Editing a minibinder against a Flavobacteriales dCTP deaminase

Target, the dUMP-forming dCTP deaminase: MILSGKQILAHMGEDIKIDPFNEGQLNPNSYNLRLHNEVLVYDNEVLDMKSENTATKMVIPEEGLLLETGKLYLGRTIEHTTTESFVPMLEGRSSIGRLGLFVHVTAGFGDVGFSGYWTLEMFCVQPIRIYPGVEICQIFYHSIDGDFEKYSSNKYQHNKEVQPSMLYKDFEK

Starting binder, 80 residues: SKEREQRLDFAGHALRRYGFAADFAAVAIRVLERLARKIEEAGGKDEKLLKQFETVLAQLQWVLGEMESNMREYEELVSQ

Predicted structure:
Amino acid sequence: MILSGKQILAHMGEDIKIDPFNEGQLNPNSYNLRLHNEVLVYDNEVLDMKSENTATKMVIPEEGLLLETGKLYLGRTIEHTTTESFVPMLEGRSSIGRLGLFVHVTAGFGDVGFSGYWTLEMFCVQPIRIYPGVEICQIFYHSIDGDFEKYSSNKYQHNKEVQPSMLYKDFEK
Amino acid sequence: SKEREQRLDFAGHALRRYGFAADFAAVAIRVLERLARKIEEAGGKDEKLLKQFETVLAQLQWVLGEMESNMREYEELVSQ
């Protein structure tokens, strides 16, 4: 069952925590999350799954940052979210997709118990100017019936900043 | 049933992902059309334009695969 915006509000401070919280970001069945002003771009032309790849931090100024085609930008939400008993699911927004900006969210499905900022994976088909504070995606909360597996994401759990890939840790002895 | 209700909830997400990908693909097609005209105007000699075209074409091909995957997921979830 998808929680309505009223149900999300009713669970605030208990089973659901969204910080900062603004009622104006509630939708009938979701909550809009805003883009933080920091993004990462990997430095390497060739990424290696078995290596820690270095990344450059960029700051999105209030007048906007021009994203280039052919680059992957890692951003994050302004909001820190926590859920103890609901399945959080993030989706893009149609108005963003219609600008040719693809937004994918790492760990957006089935991660009950996740607490942190959401990393946003962004790329565009033509140069686009983005701004901090834009409502870039939305979060849904689902009640689940029956057993669920706790998703282990020690690499990203309780994150406080934009997180690059930590896949290389899976290859460490 | 509770299980059916859960499947329909997740089917809704697959459909939304399909819709988002479709919106992105429509823009990618328009961008490819514009790049093709610019490449022709440059006599096929502007390597920056050619690389941009190849990049957007690869993005379109990838997102079409995502659309197919999301539609298949939707159909599986609603058929039970």

The site ran from target Met89 to His104 and took in Phe123 to Gln126, Phe140 and His142. Two binder helices faced it, the first supplying most of the contacts. All structures and binding outcomes here came from a prediction model and were not measured. Below, residues belong to the binder unless marked as the target's.

1. Arg16 to Gln and Trp62 to Phe. Arg16 had touched target Glu91 and Phe140, and Trp62 target Phe102 and Phe123. The binder showed a predicted gain in affinity over the starting design, and this variant became the parent sequence. Gln16 kept only target Phe140, while Arg17 reached target Glu91. Phe62 kept both aromatic partners, so a smaller ring apparently sufficed, though neither edit was tested alone.

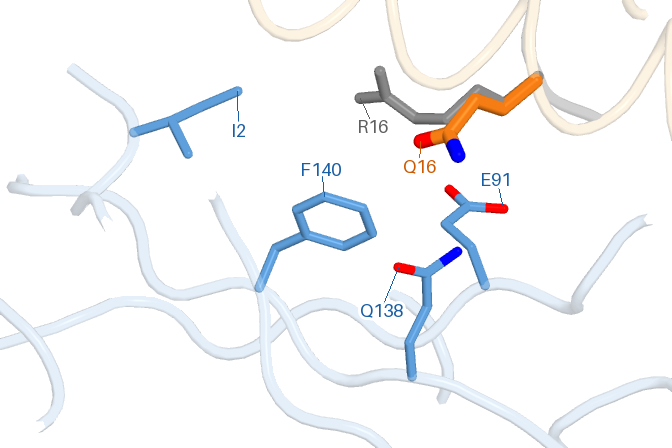
Arg16 to Gln near target Glu91 and Phe140, with the old side chain gray, the new one orange and target residues blue. Each close-up shows one of several predicted models, with close polar atoms joined by dashes; the discussion ignores those that don't recur across predictions.

2. Gln16 to Arg and Val56 to Ala. Gln16 had rested on target Phe140, and Val56 on target Val125. According to the prediction, this variant bound better than the parent sequence, and it was carried forward. Arg16 formed a salt bridge with target Glu91, which Arg17 released. Ala56 only grazed target Val125, now also reached by Val31. The charge pairing plausibly helped.

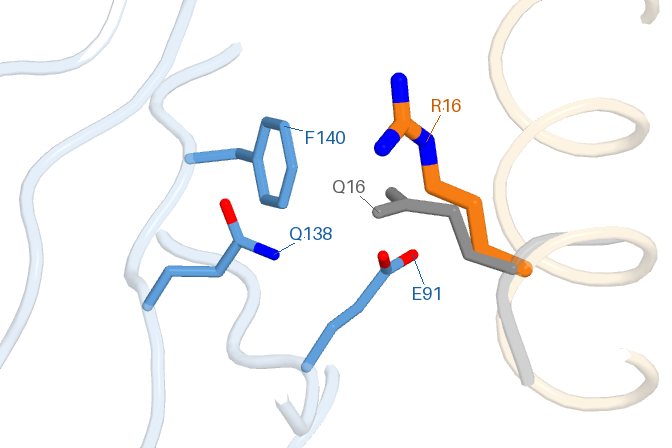
Gln16 to Arg beside target Glu91, Gln138 and Phe140.

3. Leu50 to Lys and Arg72 to Glu. Neither old residue had lasting contact with the target. The modelled complex formed about as readily, and the parent sequence stayed. The new residues also lay off the interface, which probably explained the indifference.

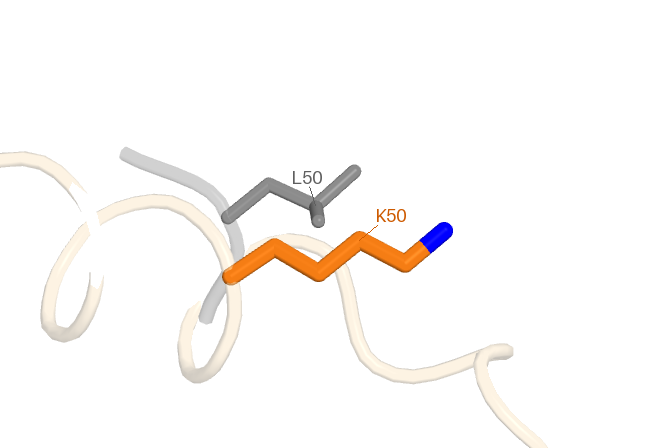
Leu50 to Lys, with no target residue near enough to draw.

4. Asp9 to Gly and Arg17 to Lys. Asp9 had hydrogen-bonded to the backbone of target Met1 and touched target Ile2 and His142; Arg17 had no stable partner. Predicted affinity rose, and both edits entered the parent sequence. Gly9 only brushed target His142, and Lys17 stayed free. Gln6 gained target His142 and Phe10 gained target Val87, while His13 lost target Phe140 and His142. Removing the aspartate side chain may have let the helix settle differently.

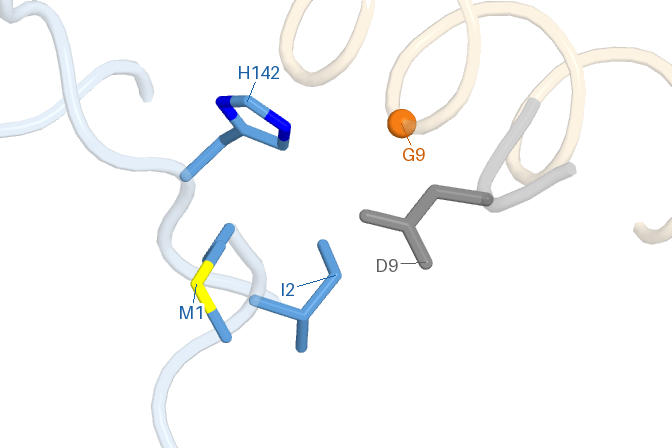
Asp9 to Gly near target Met1, Ile2 and His142.

5. Phe24 to Ser and Val63 to Thr. Phe24 had lain against target Gly100, Leu101, Phe102, Phe123 and Val125, and Val63 against the same two phenylalanines. The variant was predicted to bind far worse than the parent sequence. No reliable placement emerged. Both edits put hydroxyls on a hydrophobic patch, and losing the large ring probably left a cavity.

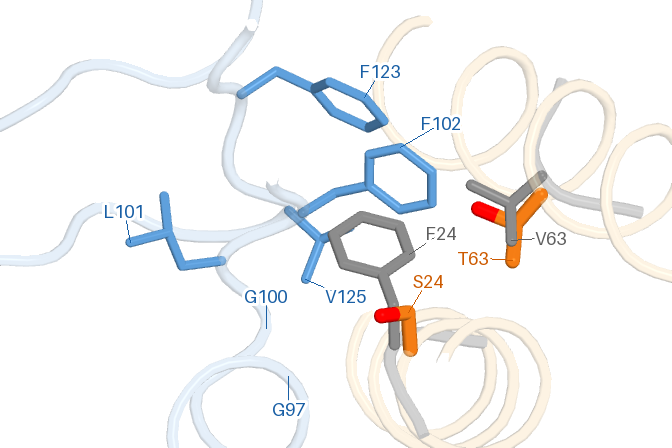
Phe24 to Ser and Val63 to Thr by target Phe102, Phe123 and Val125.

6. Arg16 to Glu and Ala56 to Arg. Arg16 had paired with target Glu91 and touched target Phe140; Ala56 had skimmed target Val125. The modelled complex formed far less readily. Glu16 scarcely reached either partner, and His13 lost its hydrogen bond to target Glu91. Arg56 touched target Thr69 and Val125, bonding to the latter's backbone. Repulsion between the glutamates was a likely cause, though Arg56 may have contributed.

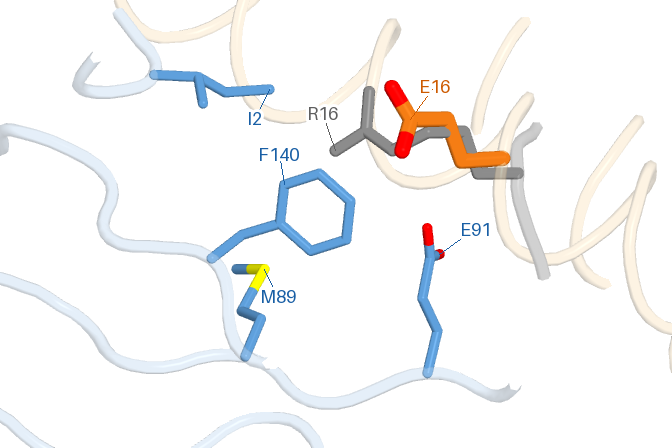
Arg16 to Glu near target Glu91 and Phe140.

7. Phe24 to Leu and Leu77 to Arg. Phe24 had covered the hydrophobic patch around target Phe102 and Phe123, whereas Leu77 had no regular target contact. The binder showed a large predicted loss in affinity. The model could not place it with confidence. Leucine, though hydrophobic, probably could not replace the broad, flat ring; an effect of Arg77 on the fold remained possible.

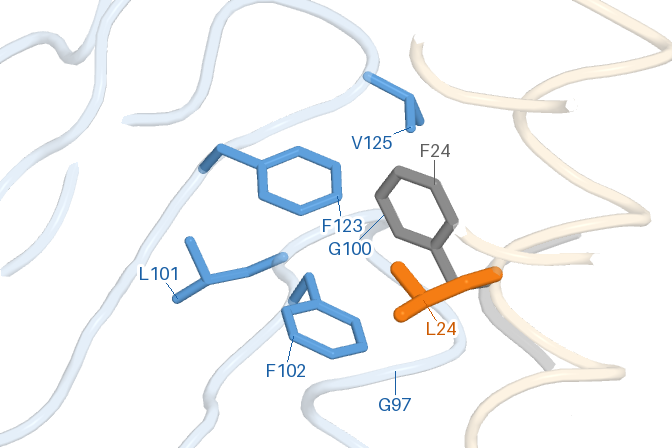
Phe24 to Leu among target Leu101, Phe102, Phe123 and Val125.

8. Glu5 to Phe and Arg34 to Leu. Glu5 had brushed target Met1 and His142, and Arg34 had hydrogen-bonded to target Gln126. By the prediction, this variant bound far worse, and its position on the target was uncertain. Leucine could not supply that hydrogen bond, but such sparse contacts hardly explained so large a loss.

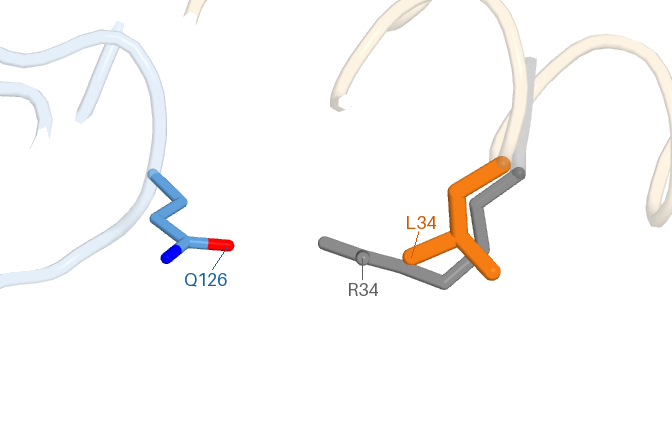
Arg34 to Leu near target Gln126, with the variant overlaid on the parent sequence's pose.

9. Phe10 to Trp and Arg34 to Lys. Phe10 had sat against target Val87, Met89 and Phe148, and Arg34 had bonded to target Gln126. The predicted complex formed less readily. Trp10 retained only target Met89, Lys34 had no stable partner, and Gln6 left target His142. The larger ring may have fitted poorly, and lysine may have lacked arginine's reach.

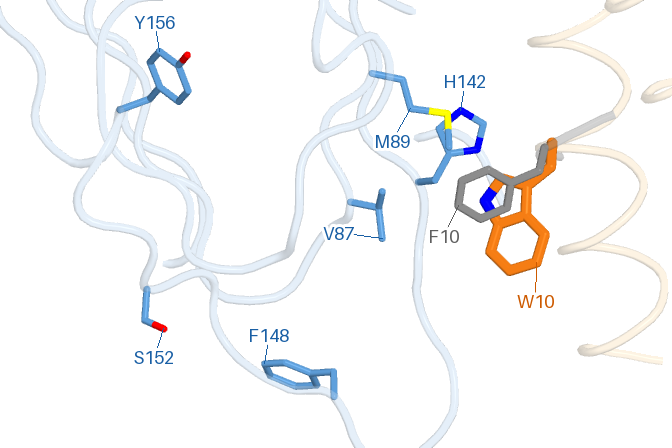
Phe10 to Trp near target Val87, Met89 and Phe148.

10. Phe20 to Ser and Ala21 to Met. Phe20 had contacted target Gly92, Arg93, Gly97, Phe102 and Val103; Ala21 had grazed target Phe102. Predicted affinity fell steeply. Ser20 lost all those contacts, while Met21 leaned on target Phe102. Glycines leave backbone exposed for a ring to lie on, and serine was presumably too small to cover it.

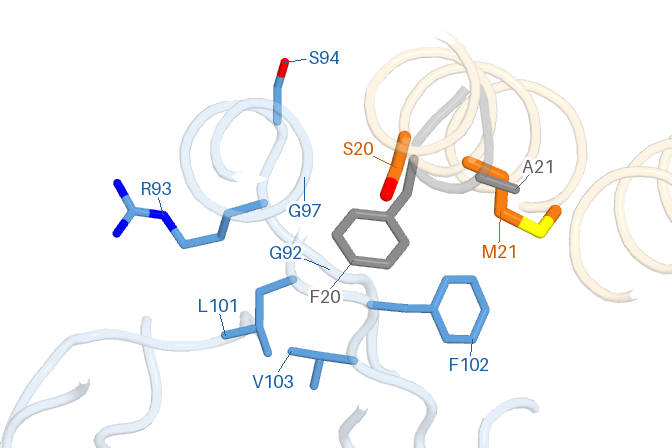
Phe20 to Ser and Ala21 to Met by target Gly92, Gly97 and Phe102.

11. Glu5 to Gln and Gln6 to Asn. Glu5 had skimmed target Met1 and His142. Gln6 had touched target His142, Ile144 and Phe148 and hydrogen-bonded to the backbone of target Asp145. The variant was predicted to bind much like the parent sequence, which was retained. Gln5 grazed target His142. Asn6 kept target Ile144 and the backbone bond, suggesting that a shorter amide was enough.

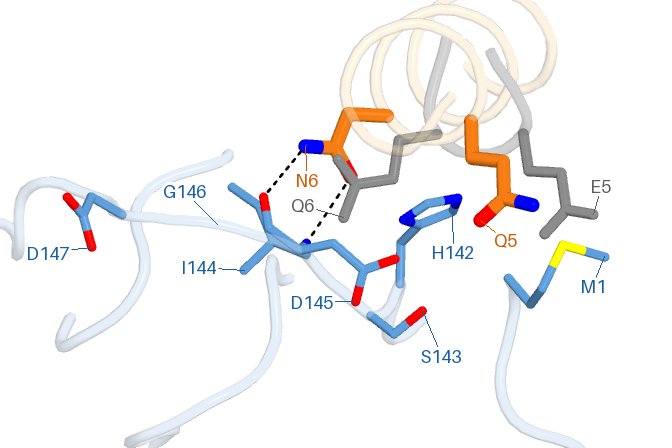
Glu5 to Gln and Gln6 to Asn near target His142, Ile144 and Asp145.

12. Phe20 to Ile and Ala56 to Leu. Phe20 had spanned the surface from target Gly92 to Val103, and Ala56 had just reached target Val125. The modelled complex formed far less readily. Ile20 held only target Gly92 and Arg93. Leu56 touched target Val125, which Ala28 lost, and Glu66 gained a hydrogen bond to target His104. A branched side chain seemed a poor substitute for the ring, although Leu56 may also have crowded the interface.

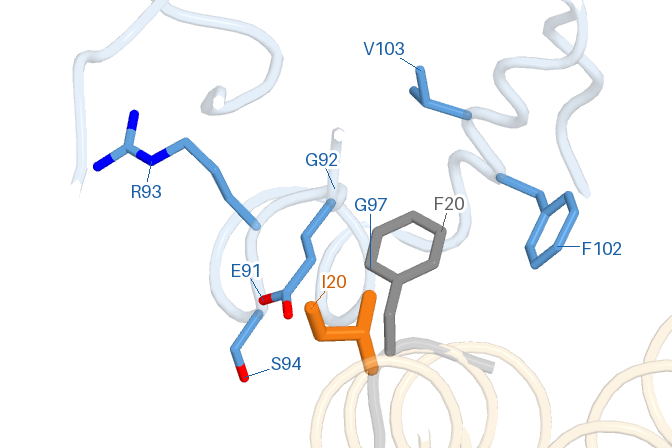
Phe20 to Ile near target Gly92, Arg93, Gly97 and Phe102.

13. Asp23 to Gln and Glu66 to Asp. Asp23 had touched target Gly97, hydrogen-bonded to target Ser94 and formed a salt bridge with target Arg98; Glu66 had brushed target His104. The binder showed a large drop in computed affinity. Gln23 still touched target Gly97 and hydrogen-bonded to target Arg98, but lost the charge pairing and target Ser94. Asp66 grazed target Phe102. The missing carboxylate at 23 was the likelier cause.

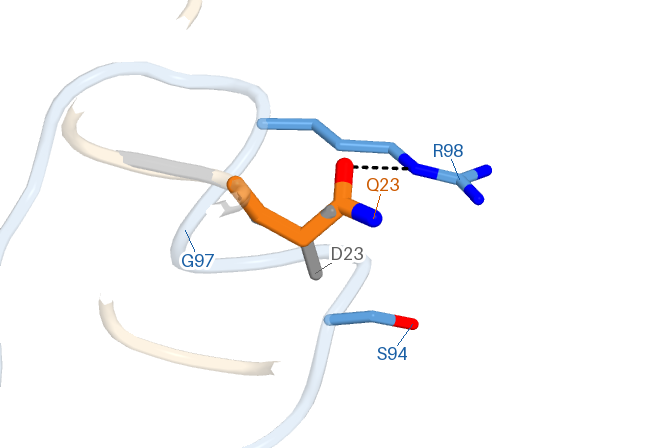
Asp23 to Gln beside target Ser94, Gly97 and Arg98.

14. His13 to Ser and Phe20 to Tyr. His13 had touched target Met89 and hydrogen-bonded to target Glu91; Phe20 had lain over target Gly92 and Gly97. The prediction had this variant binding about as well as the parent sequence, which stayed. Ser13 kept the hydrogen bond but lost target Met89. Tyr20 kept most ring contacts and hydrogen-bonded to the backbone of target Leu101 and Val103, so the site appeared able to accommodate a hydroxyl.

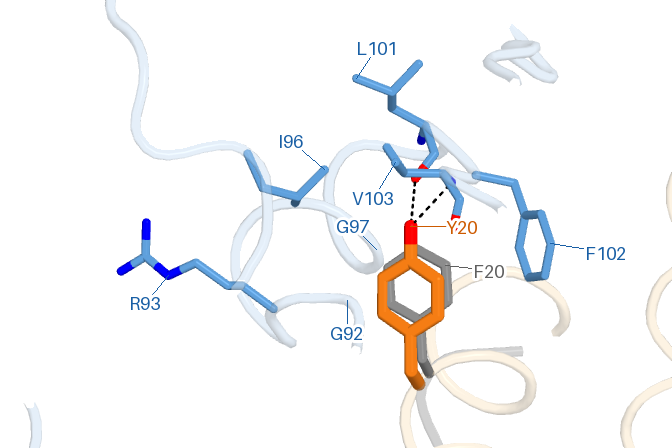
Phe20 to Tyr near target Gly97, Leu101 and Val103.

15. Thr55 to Tyr and Gln80 to Phe. Thr55 had skimmed target Gly70, and Gln80 target Tyr151 and Lys155. The modelled complex formed less readily. Tyr55 rested on target Gly70, Phe80 found no partner, and Phe10 lost target Val87. These peripheral changes offered no clear explanation.

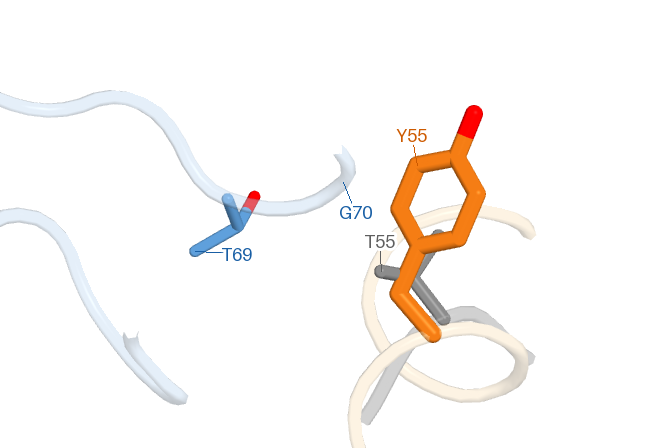
Thr55 to Tyr near target Thr69 and Gly70.

16. Arg7 to Gly and Phe24 to Tyr. Arg7 had lain against target Phe148, and Phe24 on the hydrophobic patch. Predicted affinity declined. Gly7 lost its contact, Tyr24 kept the ring's partners, and Phe62 lost target Phe102. Either the missing arginine or a hydroxyl in nonpolar surroundings could have been responsible.

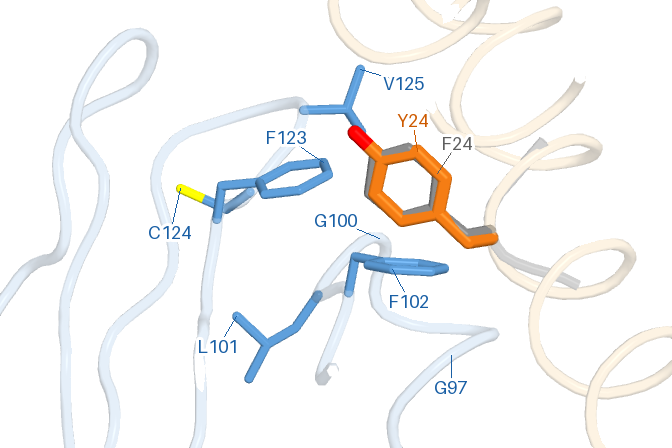
Phe24 to Tyr among target Phe102, Phe123 and Val125.

17. His13 to Ser and Glu75 to Ile. His13 had contacted target Met89 and Glu91, while Glu75 had no stable target partner. The variant was predicted to bind worse than the parent sequence. Ser13 touched target Met89 and kept the hydrogen bond to target Glu91, Ile75 stayed clear, and Gln6 lost target His142. Contacts left the cause open: Tyr20 may have offset a cost of Ser13 in variant 14, or Ile75 may have been unfavorable itself.

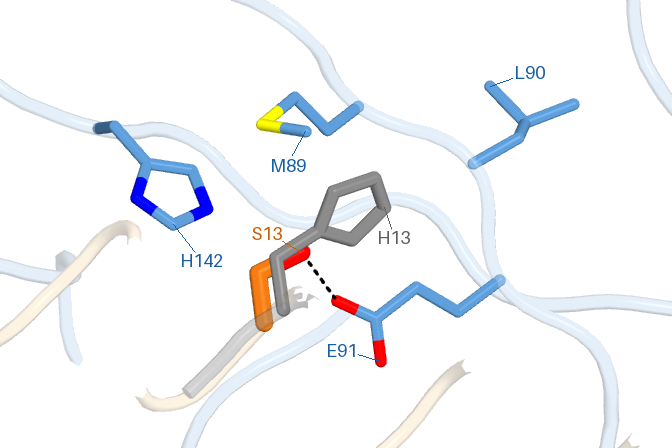
His13 to Ser near target Met89, Glu91 and His142.

The best design was variant 4, which differed from the start by Gly9, Lys17, Ala56 and Phe62. It was predicted to bind far better than the start, with a confidently modelled interface.

Final sequence: SKEREQRLGFAGHALRKYGFAADFAAVAIRVLERLARKIEEAGGKDEKLLKQFETALAQLQFVLGEMESNMREYEELVSQ

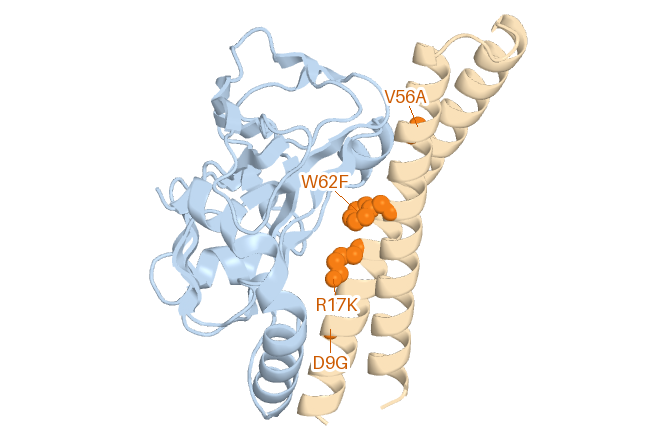
The final complex, with the target pale blue, the binder pale orange and side chains differing from the start as orange spheres.

Because edits came in pairs, preferences at single positions remained inferences. The predictions favored an aromatic core: Phe20, or possibly Tyr, over target Gly92 and Gly97, and Phe24 against target Phe102, Phe123 and Val125, flanked by Phe62 and Val63. Phe10 suited target Val87, Met89 and Phe148. Around these, they favored complementary polar groups: Arg16 and His13 at target Glu91, Asp23 at target Ser94 and Arg98, Arg34 at target Gln126, and an amide at 6 for the backbone of target Asp145. Small residues sufficed at 9 and 56. The changes to avoid, on these predictions, were nonaromatic residues at 20 or 24, an acid at 16 and loss of the charge at 23, with weaker evidence against extra bulk at 10 or 56.